Side-chain replacements in an antibody Fv designed against a YCII-like protein

Target, a YCII-like protein from Pseudomonadota (residues unprefixed): MYVVSLSYIVPLEEVEPHVPAHMAWLEQSYEAGIFLASGRKVPRTGGVILAQGERAALERCLREDPFAVHNLAAYEITEFVASKTVPGLDALKE

Starting Fv (heavy chain H:, light chain L:, each numbered sequentially): VH: EVQLVQSGAEVKKPGSSVKVSCKASGGSFSLDEISWVRQAPGQGLEWMGGILPGTGRTNYAQKFQGRVTITADESTSTAYMELSSLRSEDTAVYYCARVYPWFLIFYSWGQGTLVTVSS VL: NFMLTQPHSVSESPGKTVTISCTRSSGSVRDEGVYWYQQRPGSAPTTVIYRASSRPSGVPDRFSGSIDSSSNSASLTISGLKTEDEADYYCQSSDDYTDDTVFGGGTKLTVL

Co-folded model of the target and the binder:
Amino acid sequence: MYVVSLSYIVPLEEVEPHVPAHMAWLEQSYEAGIFLASGRKVPRTGGVILAQGERAALERCLREDPFAVHNLAAYEITEFVASKTVPGLDALKE
Amino acid sequence: EVQLVQSGAEVKKPGSSVKVSCKASGGSFSLDEISWVRQAPGQGLEWMGGILPGTGRTNYAQKFQGRVTITADESTSTAYMELSSLRSEDTAVYYCARVYPWFLIFYSWGQGTLVTVSS
Amino acid sequence: NFMLTQPHSVSESPGKTVTISCTRSSGSVRDEGVYWYQQRPGSAPTTVIYRASSRPSGVPDRFSGSIDSSSNSASLTISGLKTEDEADYYCQSSDDYTDDTVFGGGTKLTVL
């Protein structure tokens, strides 16, 4: 399991033109089964993604993000093993 | 192509409720926010609130807190706005809009639904 | 909460240039963004500018935006005015923490 912390490294006015392509990439990444959940940070300084699968596949997926292609965001990947979950989230355990 | 189609005009009495529907097509219904904005005759745009259909999370403008309920049905790609305890000043055109949630950009608007509140 | 202040109306002749201002009462227009919408009579709003200078596909290049951080304001500039530009224009911004959304009061553009 991975937690990906995406942080904008440029002013938002430089990020905003790439939003439609970023949303398309995000949808494709869910369809590929790589992403399990995502949302914006509070305040709106970036996003958080919960991902699964091989690290190399995740890294290739993140490099294809329009925000990565245009050097608009930085990505921090934290790998973890879920040792405890609530009922209904047992698929996160390994 | 993103499109939003709203339910038809309604005439309501004071004290009643209205529920307006907004059917979305195109794009990802679960990843976008659906917001509701109203416009009284001769007046400006007034944000009422929004919903993230994928989670059901809502955010309401303070003015409407307690009177507005926004819901979404992913299976039909339809959002709903219900406004209760109607008054004559609630007479307005009610718009739904699709919003990029990370930047809160209103990028597609429904055609509007006229709600008239009169005795 | 914050407010967005726009002039009530502006007018100018065809072919000329008009500028519509939008001042944010608190927070930063640069950090939180300002977006512009056009509404013709009897129609739903449409998006004109994503932020200060970004235009959606299909918006003519005579529409431009700018930000002035010192006055905490944004501006919509329309050059080469056409009679079809006669409409109401709204600015919009949001709170980064609560996602509360605010529209300006609107500006009626008359093309004489």
């Amino acid at each position: 399991m991975y937690v990906v912390s995406l942080s904008y490294i440029v002013p938002l006015e430089e990020v905003e033109p790439h939003v439609p392509a970023h949303m398309a990439w995000l949808e494709q990444s869910y369809e590929a089964g790589i992403f399990l959940a995502s949302g914006r940070k509070v305040p709106r300084t970036g996003g958080v993604i919960l991902a699964q699968g091989e690290r190399a596949a995740l890294e290739r997926c993140l490099r294809e993000d329009p925000f990565a292609v245009h050097n608009l965001a930085a990505y921090e990947i934290t790998e973890f093993v879920a040792s405890k979950t609530v009922p209904g989230l047992d698929a996160l355990k390994e | 192509e993103v499109q939003l189609v709203q339910s038809g005009a309604e005439v309501k009495k004071p004290g009643s409720s209205v529920k307006v529907s907004c059917k979305a097509s195109g794009g990802s219904f679960s990843l976008d926010e659906i917001s509701w904005v109203r416009q009284a005759p001769g007046q400006g745009l007034e944000w009422m609130g929004g919903i993230l259909p994928g989670t059901g999370r809502t955010n309401y403008a303070q003015k409407f807190q307690g009177r507005v309920t926004i819901t979404a049905d992913e299976s039909t790609s339809t959002a709903y706005m219900e406004l209760s305890s109607l008054r004559s000043e609630d007479t307005a055109v009610y718009y739904c809009a699709r919003v990029y949630p990370w930047f809160l950009i209103f990028y597609s608007w429904g055609q509007g639904t006229l709600v008239t509140v009169s005795s | 909460n914050f407010m967005l202040t726009q002039p009530h109306s502006v007018s100018e002749s065809p072919g000329k240039t008009v500028t519509i201002s939008c001042t944010r009462s608190s927070g930063s227009v640069r950090d939180e963004g300002v977006y512009w919408y056009q509404q013709r009579p009897g129609s739903a709003p449409t998006t004109v500018i994503y932020r200060a200078s970004s235009r959606p596909s299909g918006v003519p290049d005579r529409f431009s935006g700018s930000i002035d951080s010192s006055s905490n304001s944004a501006s919509l500039t329309i050059s080469g005015l056409k009679t079809e530009d006669e409409a109401d224009y709204y600015c919009q911004s949001s709170d980064d923490y609560t996602d509360d959304t605010v529209f300006g009061g609107g500006t009626k553009l008359t093309v004489l």

All structures and binding outcomes here are predictions, with no measurements behind them.

1. The binder bearing H:Trp102→Ser/H:Phe103→Arg/L:Arg51→Trp is predicted to hold the target less well than the reference, the best design so far and at present the starting Fv. In the reference, H:Trp102 of CDR-H3 lies against Gly39 and Arg40, H:Phe103 sits among Tyr8, Val15, Glu16, Val19 and Phe67, and L:Arg51 of CDR-L2 forms a salt bridge with Glu16. The candidate has no reliable pose, but lost aromatic packing and charge pairing are plausible causes.

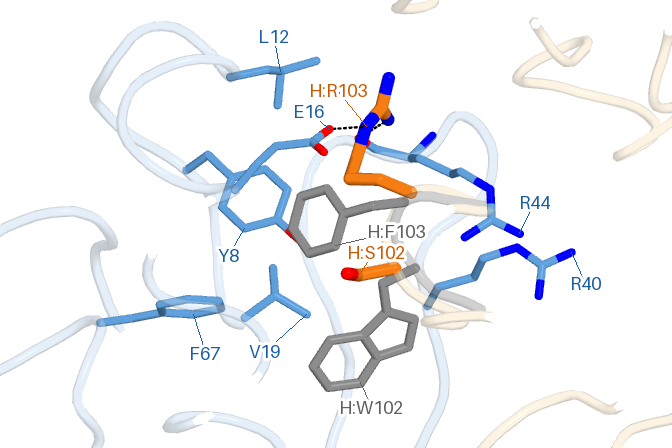
H:Phe103→Arg and H:Trp102→Ser near Tyr8, Val19, Arg40 and Phe67, with old side chains gray, new ones orange and target residues blue. Throughout, dashed lines are the polar contacts of just the one model drawn; the description keeps to bonds found in a majority of the models.

2. H:Leu31→Asn makes predicted binding much weaker. The CDR-H1 leucine rests on Glu27 and Tyr30 of a target helix. With asparagine the complex cannot be modelled confidently, suggesting that a small polar amide replaces this nonpolar contact poorly.

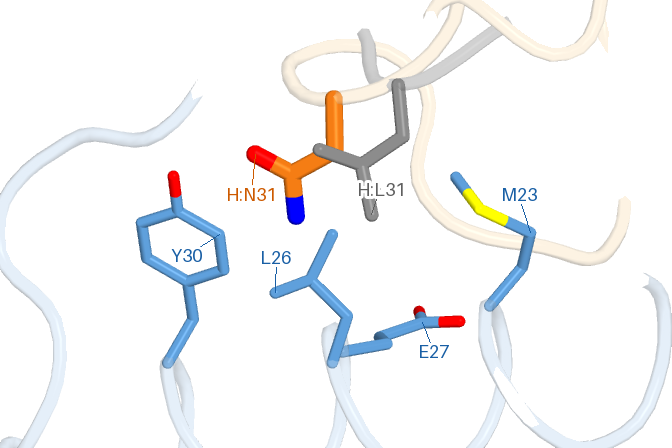
H:Leu31→Asn beside target Met23, Leu26, Glu27 and Tyr30.

3. Computed affinity after H:Tyr100→Val/H:Leu104→Gln/L:Asp31→Tyr stands far below that of the reference. Beforehand, H:Tyr100 covers Val19, Pro20 and Met23, H:Leu104 meets Arg44, and L:Asp31 grazes Leu12. Valine may be too short to span the hydrophobic helical patch, although the new geometry is uncertain and the effects cannot be separated.

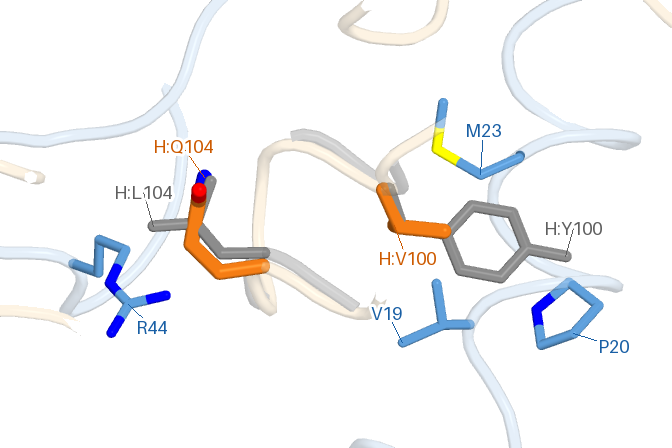
H:Tyr100→Val and H:Leu104→Gln, superimposed on the reference pose, with target Val19, Pro20, Met23 and Arg44.

4. Against the target, the L:Arg30→Asn/L:Arg51→Met/L:Ser54→Phe candidate is predicted to perform far worse than the reference. The arginines originally pair with Glu13 and Glu16, respectively, and L:Ser54 touches Pro17. No dependable pose emerges. Removing both positive charges facing this acidic helix, or crowding the proline, could be responsible.

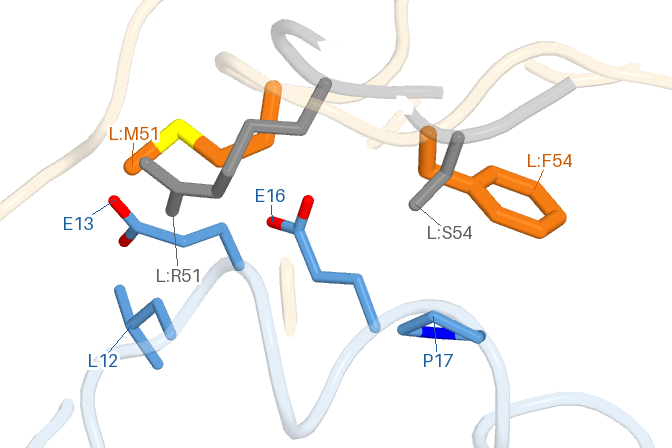
L:Arg51→Met and L:Ser54→Phe beside target Leu12, Glu13, Glu16 and Pro17.

5. The binder bearing L:Arg30→Ile/L:Glu32→Leu is predicted to hold the target better than the reference, and takes its place. In CDR-L1, L:Ile30 gives up the Glu13 salt bridge and finds no lasting partner, while L:Leu32, like the glutamate, only brushes Arg44. The bridge from L:Arg51 to Glu16 also disappears. These contacts do not explain the gain.

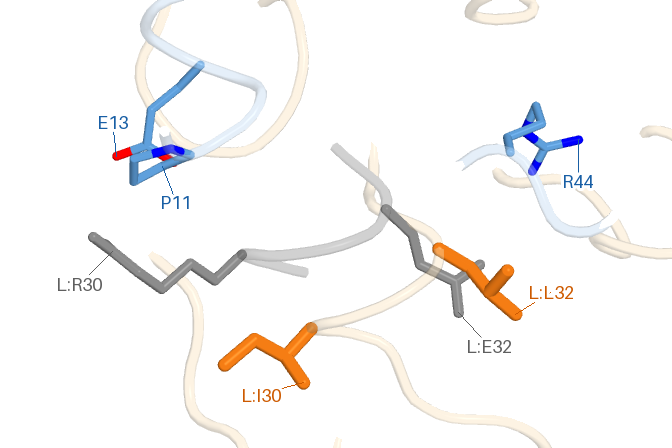
L:Glu32→Leu and L:Arg30→Ile with target Pro11, Glu13 and Arg44.

6. H:Leu104→Phe/L:Ile30→Arg makes modelled binding weaker. The phenylalanine lies against Arg40 and Arg44, which leucine scarcely reaches, and the salt bridges from L:Arg30 to Glu13 and from L:Arg51 to Glu16 return. The added contacts look favorable and leave the decline unexplained.

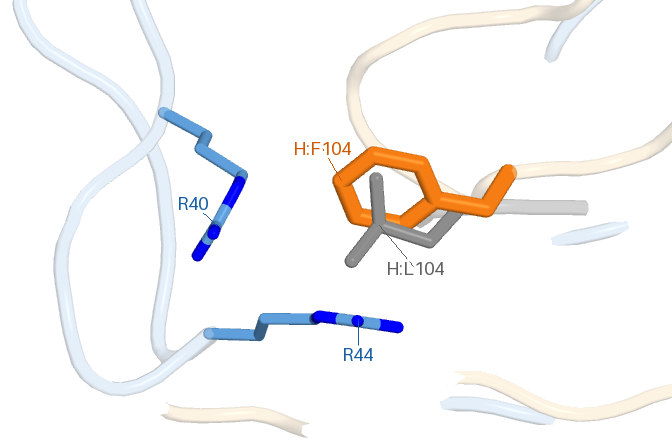
H:Leu104→Phe beside target Arg40 and Arg44.

7. Predicted affinity after H:Leu104→Phe/L:Leu32→Tyr/L:Asp99→Ser stands above that of the reference, and all three replacements are carried forward. H:Phe104 again meets Arg40 and Arg44, and L:Tyr32 turns a marginal contact with Arg44 into a hydrogen bond from its own backbone. In CDR-L3, L:Ser99 hydrogen-bonds to Arg40 in place of a salt bridge. An aromatic face suits arginine's flat guanidinium group and may contribute, but no single replacement can be credited.

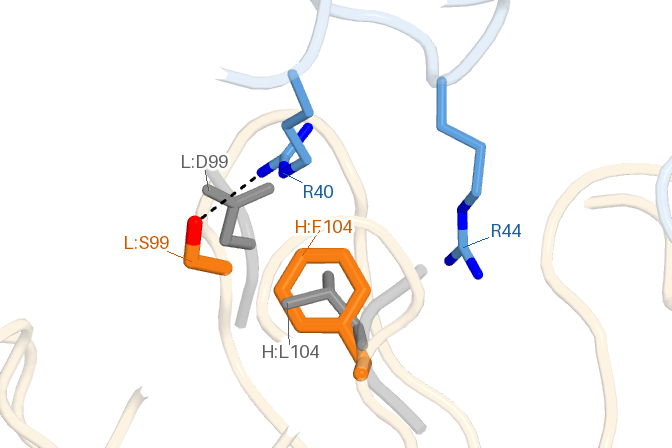
H:Leu104→Phe and L:Asp99→Ser with target Arg40 and Arg44.

8. The L:Tyr35→Lys candidate is expected to perform far worse than the reference. Tyrosine hydrogen-bonds to both Glu16 and Arg44. Lysine forms a salt bridge with Glu16 but brings its positive charge close to Arg44, and L:Tyr97 loses contact with Pro43. A neutral hydroxyl probably serves better between opposite charges.

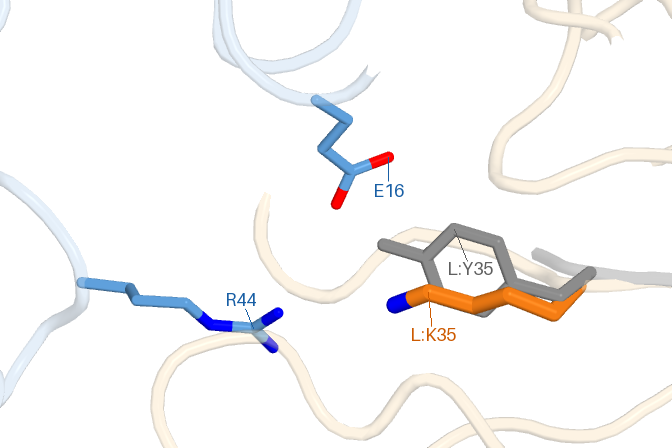
L:Tyr35→Lys with target Glu16 and Arg44.

9. The binder bearing H:Leu31→His/H:Asp32→Tyr is predicted to hold the target much less well than the reference. Leucine spans Leu26, Glu27 and Tyr30, whereas histidine keeps only Tyr30. H:Tyr32 hydrogen-bonds to the backbone of Met23, which aspartate hardly reaches, and among other rearrangements H:Tyr100 leaves Pro20. Lost packing along the helix may outweigh the new interactions.

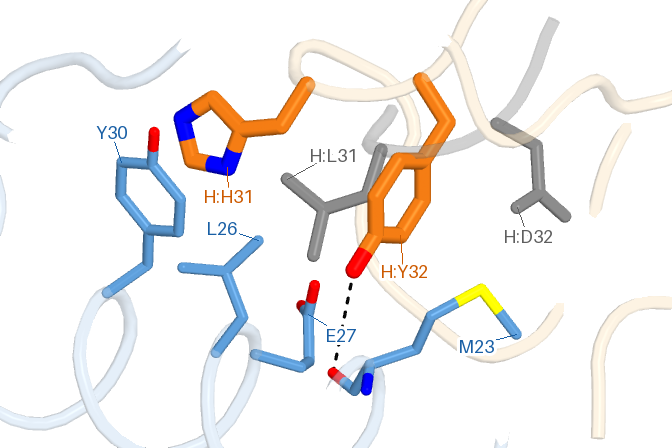
H:Leu31→His and H:Asp32→Tyr beside target Met23, Leu26, Glu27 and Tyr30.

10. L:Ile30→Arg leaves predicted binding essentially unchanged, and the reference keeps isoleucine. Arginine restores the Glu13 salt bridge where isoleucine has no stable contact, and L:Tyr50 takes over from L:Arg51 in packing against Glu16. The bridge perhaps only repays the cost of desolvating its charges.

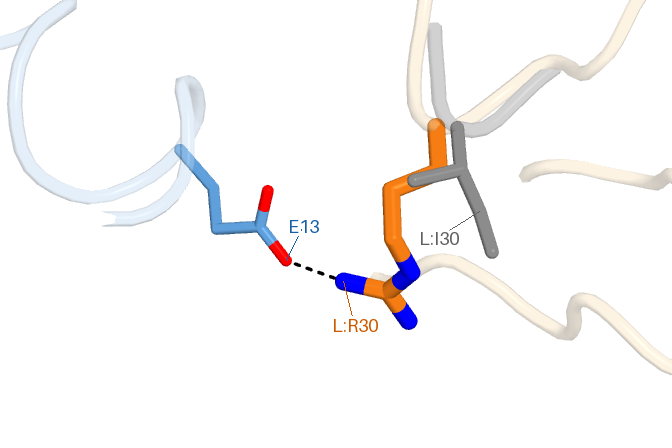
L:Ile30→Arg with target Glu13.

11. Computed affinity after H:Phe104→Tyr/H:Phe106→Tyr stands far below that of the reference. H:Phe104 lies against Arg40 and Arg44, while H:Phe106 has no persistent target contact. Each replacement adds only a hydroxyl, yet the candidate cannot be placed reliably. Either the interface or the shape of CDR-H3 may tolerate the added polarity poorly.

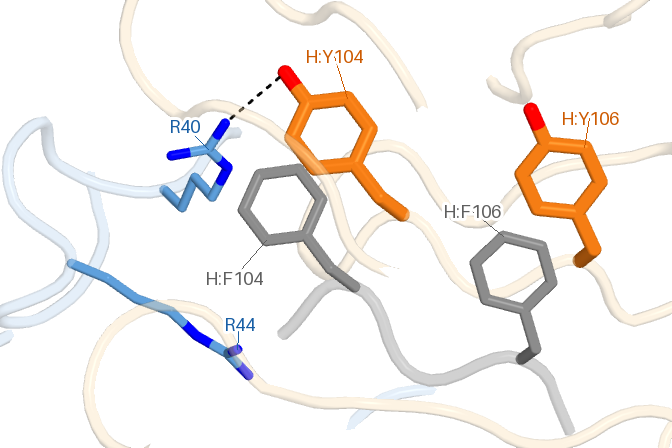
H:Phe104→Tyr and H:Phe106→Tyr with target Arg40 and Arg44.

12. The L:Tyr32→Arg/L:Tyr35→Ile/L:Tyr97→Phe candidate is predicted to perform far worse than the reference. In the reference, L:Tyr32 bonds to Arg44, L:Tyr35 links Glu16 and Arg44, and L:Tyr97 rests on the loop residues Val42 and Pro43. The new pose is uncertain, but isoleucine cannot supply the linking hydrogen bonds, and the added arginine might repel Arg44.

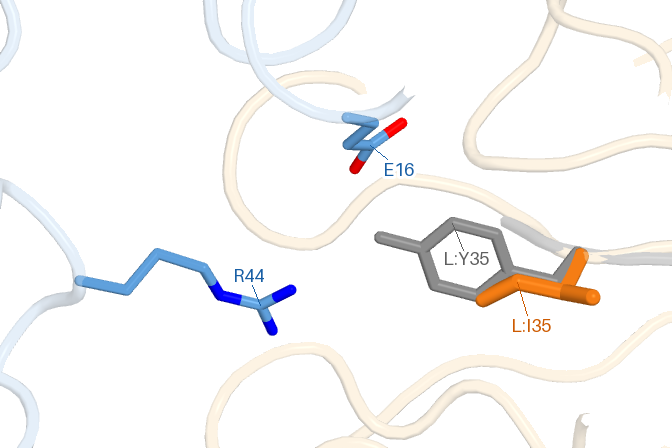
L:Tyr35→Ile, superimposed on the reference pose, with target Glu16 and Arg44.

13. The binder bearing H:Trp102→His is predicted to hold the target about as well as the reference, which stays unchanged. Histidine keeps tryptophan's contacts with Gly39 and Arg40, loses Gly47, and adds a hydrogen bond to the Arg40 backbone. On this glycine-rich sheet, the polar bond may compensate for a smaller ring.

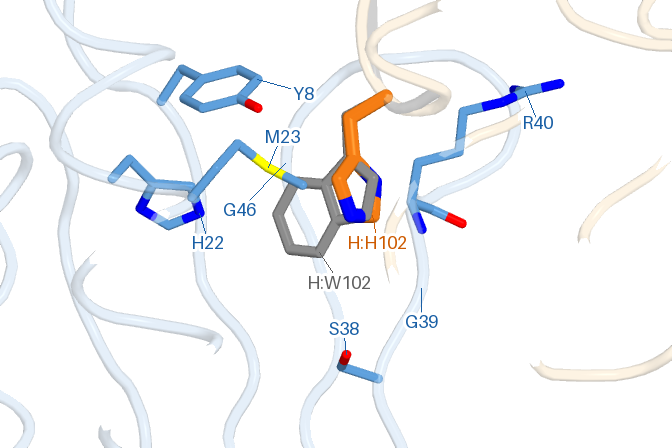
H:Trp102→His near target His22, Ser38, Gly39, Arg40 and Gly46.

14. H:Phe103→Glu makes modelled binding much weaker. Phenylalanine fills a largely hydrophobic pocket of Tyr8, Leu12, Val15, Glu16, Val19 and Phe67. Glutamate hydrogen-bonds to Tyr8 and keeps the backbone bond to Arg44, but packs against only Tyr8 and Leu12. The binder shifts, separating L:Tyr35 from Glu16 and H:Tyr100 from Pro20. Burying a charge here is probably costly.

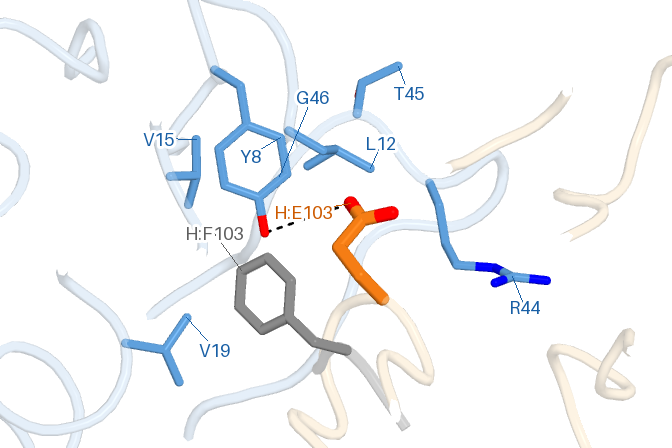
H:Phe103→Glu among target Tyr8, Leu12, Val15, Val19 and Arg44.

15. Predicted affinity after H:Leu31→Phe/H:Phe104→Trp stands far below that of the reference. Both replacements enlarge residues that already contact the target, H:Leu31 at Leu26, Glu27 and Tyr30, and H:Phe104 at Arg40 and Arg44. Crowding at either site is plausible, though there is no trustworthy pose to confirm it.

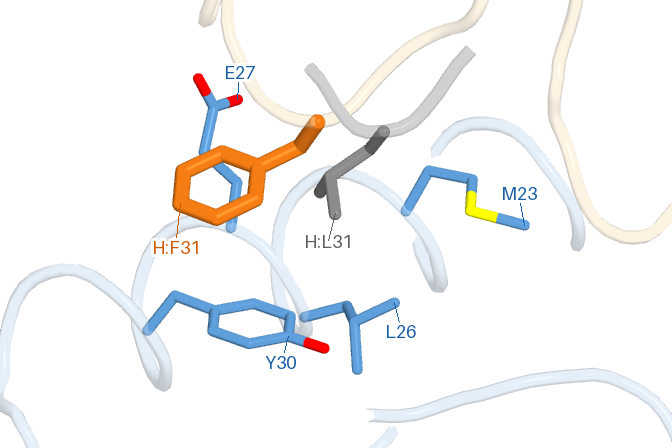
H:Leu31→Phe beside target Met23, Leu26, Glu27 and Tyr30.

16. The H:Leu31→Met/L:Arg51→Asn/L:Ser53→Asn candidate is expected to perform on par with the reference and is not carried forward. Methionine retains leucine's contacts and reaches Met23, while H:Ser28 gains a hydrogen bond to Glu27. L:Asn51 still touches Glu16 but loses the salt bridge and the Glu13 contact, and L:Asn53, like serine, only skims Glu13. Gains and losses may cancel.

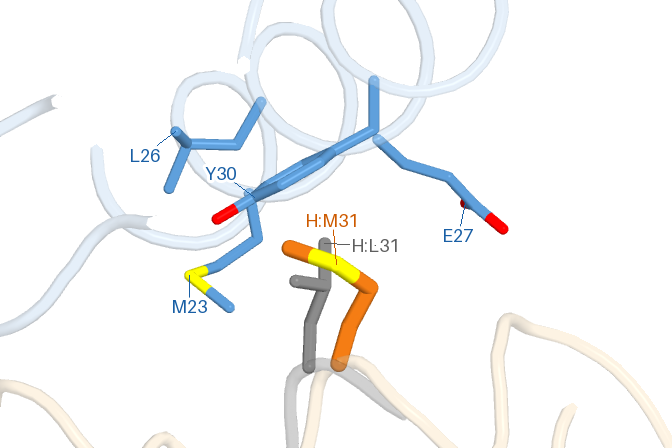
H:Leu31→Met beside target Met23, Leu26, Glu27 and Tyr30.

17. The binder bearing H:Trp102→Ser/H:Phe103→Trp/L:Arg51→His is predicted to hold the target much less well than the reference. Its placement is unresolved. Serine removes the ring covering Gly39, Arg40 and Gly47, tryptophan may overfill the pocket at Tyr8, and the mostly neutral histidine is unlikely to preserve the Glu16 salt bridge. Any of these could contribute.

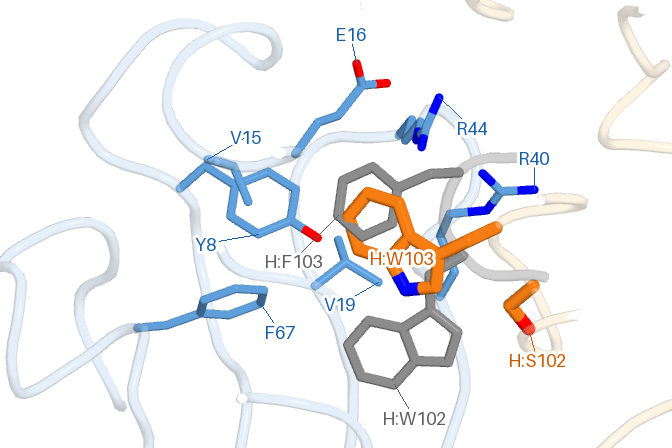
H:Phe103→Trp and H:Trp102→Ser near target Tyr8, Val19, Arg40 and Phe67.

18. L:Asp100→Ile makes predicted binding stronger, and the candidate becomes the reference. Neither side chain at this CDR-L3 position contacts the target consistently, and elsewhere H:Phe103 loses its contact with Leu12. The contacts do not account for the gain, which may arise indirectly through loop shape or charge.

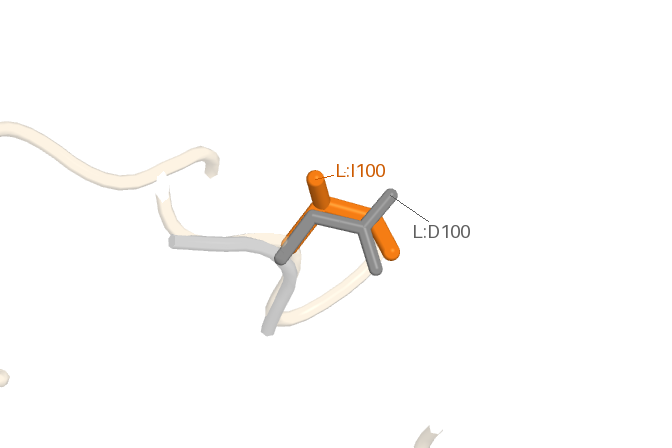
L:Asp100→Ile, with no target residue close enough to be drawn.

The best design overall is candidate 18, which has a confidently modelled interface and is predicted to bind far better than the starting Fv. It differs from the start by H:Leu104→Phe/L:Arg30→Ile/L:Glu32→Tyr/L:Asp99→Ser/L:Asp100→Ile.

Final Fv: VH: EVQLVQSGAEVKKPGSSVKVSCKASGGSFSLDEISWVRQAPGQGLEWMGGILPGTGRTNYAQKFQGRVTITADESTSTAYMELSSLRSEDTAVYYCARVYPWFFIFYSWGQGTLVTVSS VL: NFMLTQPHSVSESPGKTVTISCTRSSGSVIDYGVYWYQQRPGSAPTTVIYRASSRPSGVPDRFSGSIDSSSNSASLTISGLKTEDEADYYCQSSDDYTSITVFGGGTKLTVL

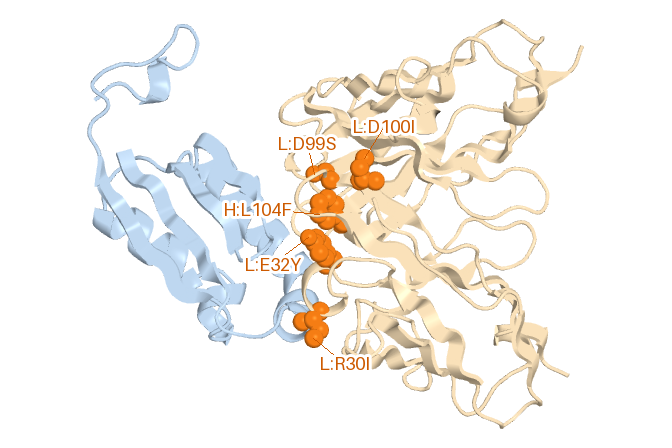
The final complex, with the target pale blue, the binder pale orange and side chains that differ from the start as orange spheres.

For this target, the predictions favor an aromatic CDR-H3: H:Tyr100 over Val19, Pro20 and Met23, tryptophan or histidine at H:102 against Gly39 and Arg40, H:Phe103 in the hydrophobic pocket, and H:Phe104, in combination with the light-chain replacements, against Arg40 and Arg44. At H:31 they favor a flexible nonpolar residue, leucine or possibly methionine.

In the light chain, the favored arrangement has neutral L:Tyr35 linking Glu16 and Arg44, L:Arg51 facing Glu13 and Glu16, and L:Asp96, L:Tyr97 and L:Ser99 holding the segment from Arg40 to Arg44. Extra salt bridges do not reliably improve predicted affinity. The clearest things to avoid are an acid at H:103, a positive charge at L:35 and a small polar residue at H:31. Larger rings at H:103 and H:104 also look unfavorable, although they appear only alongside other replacements.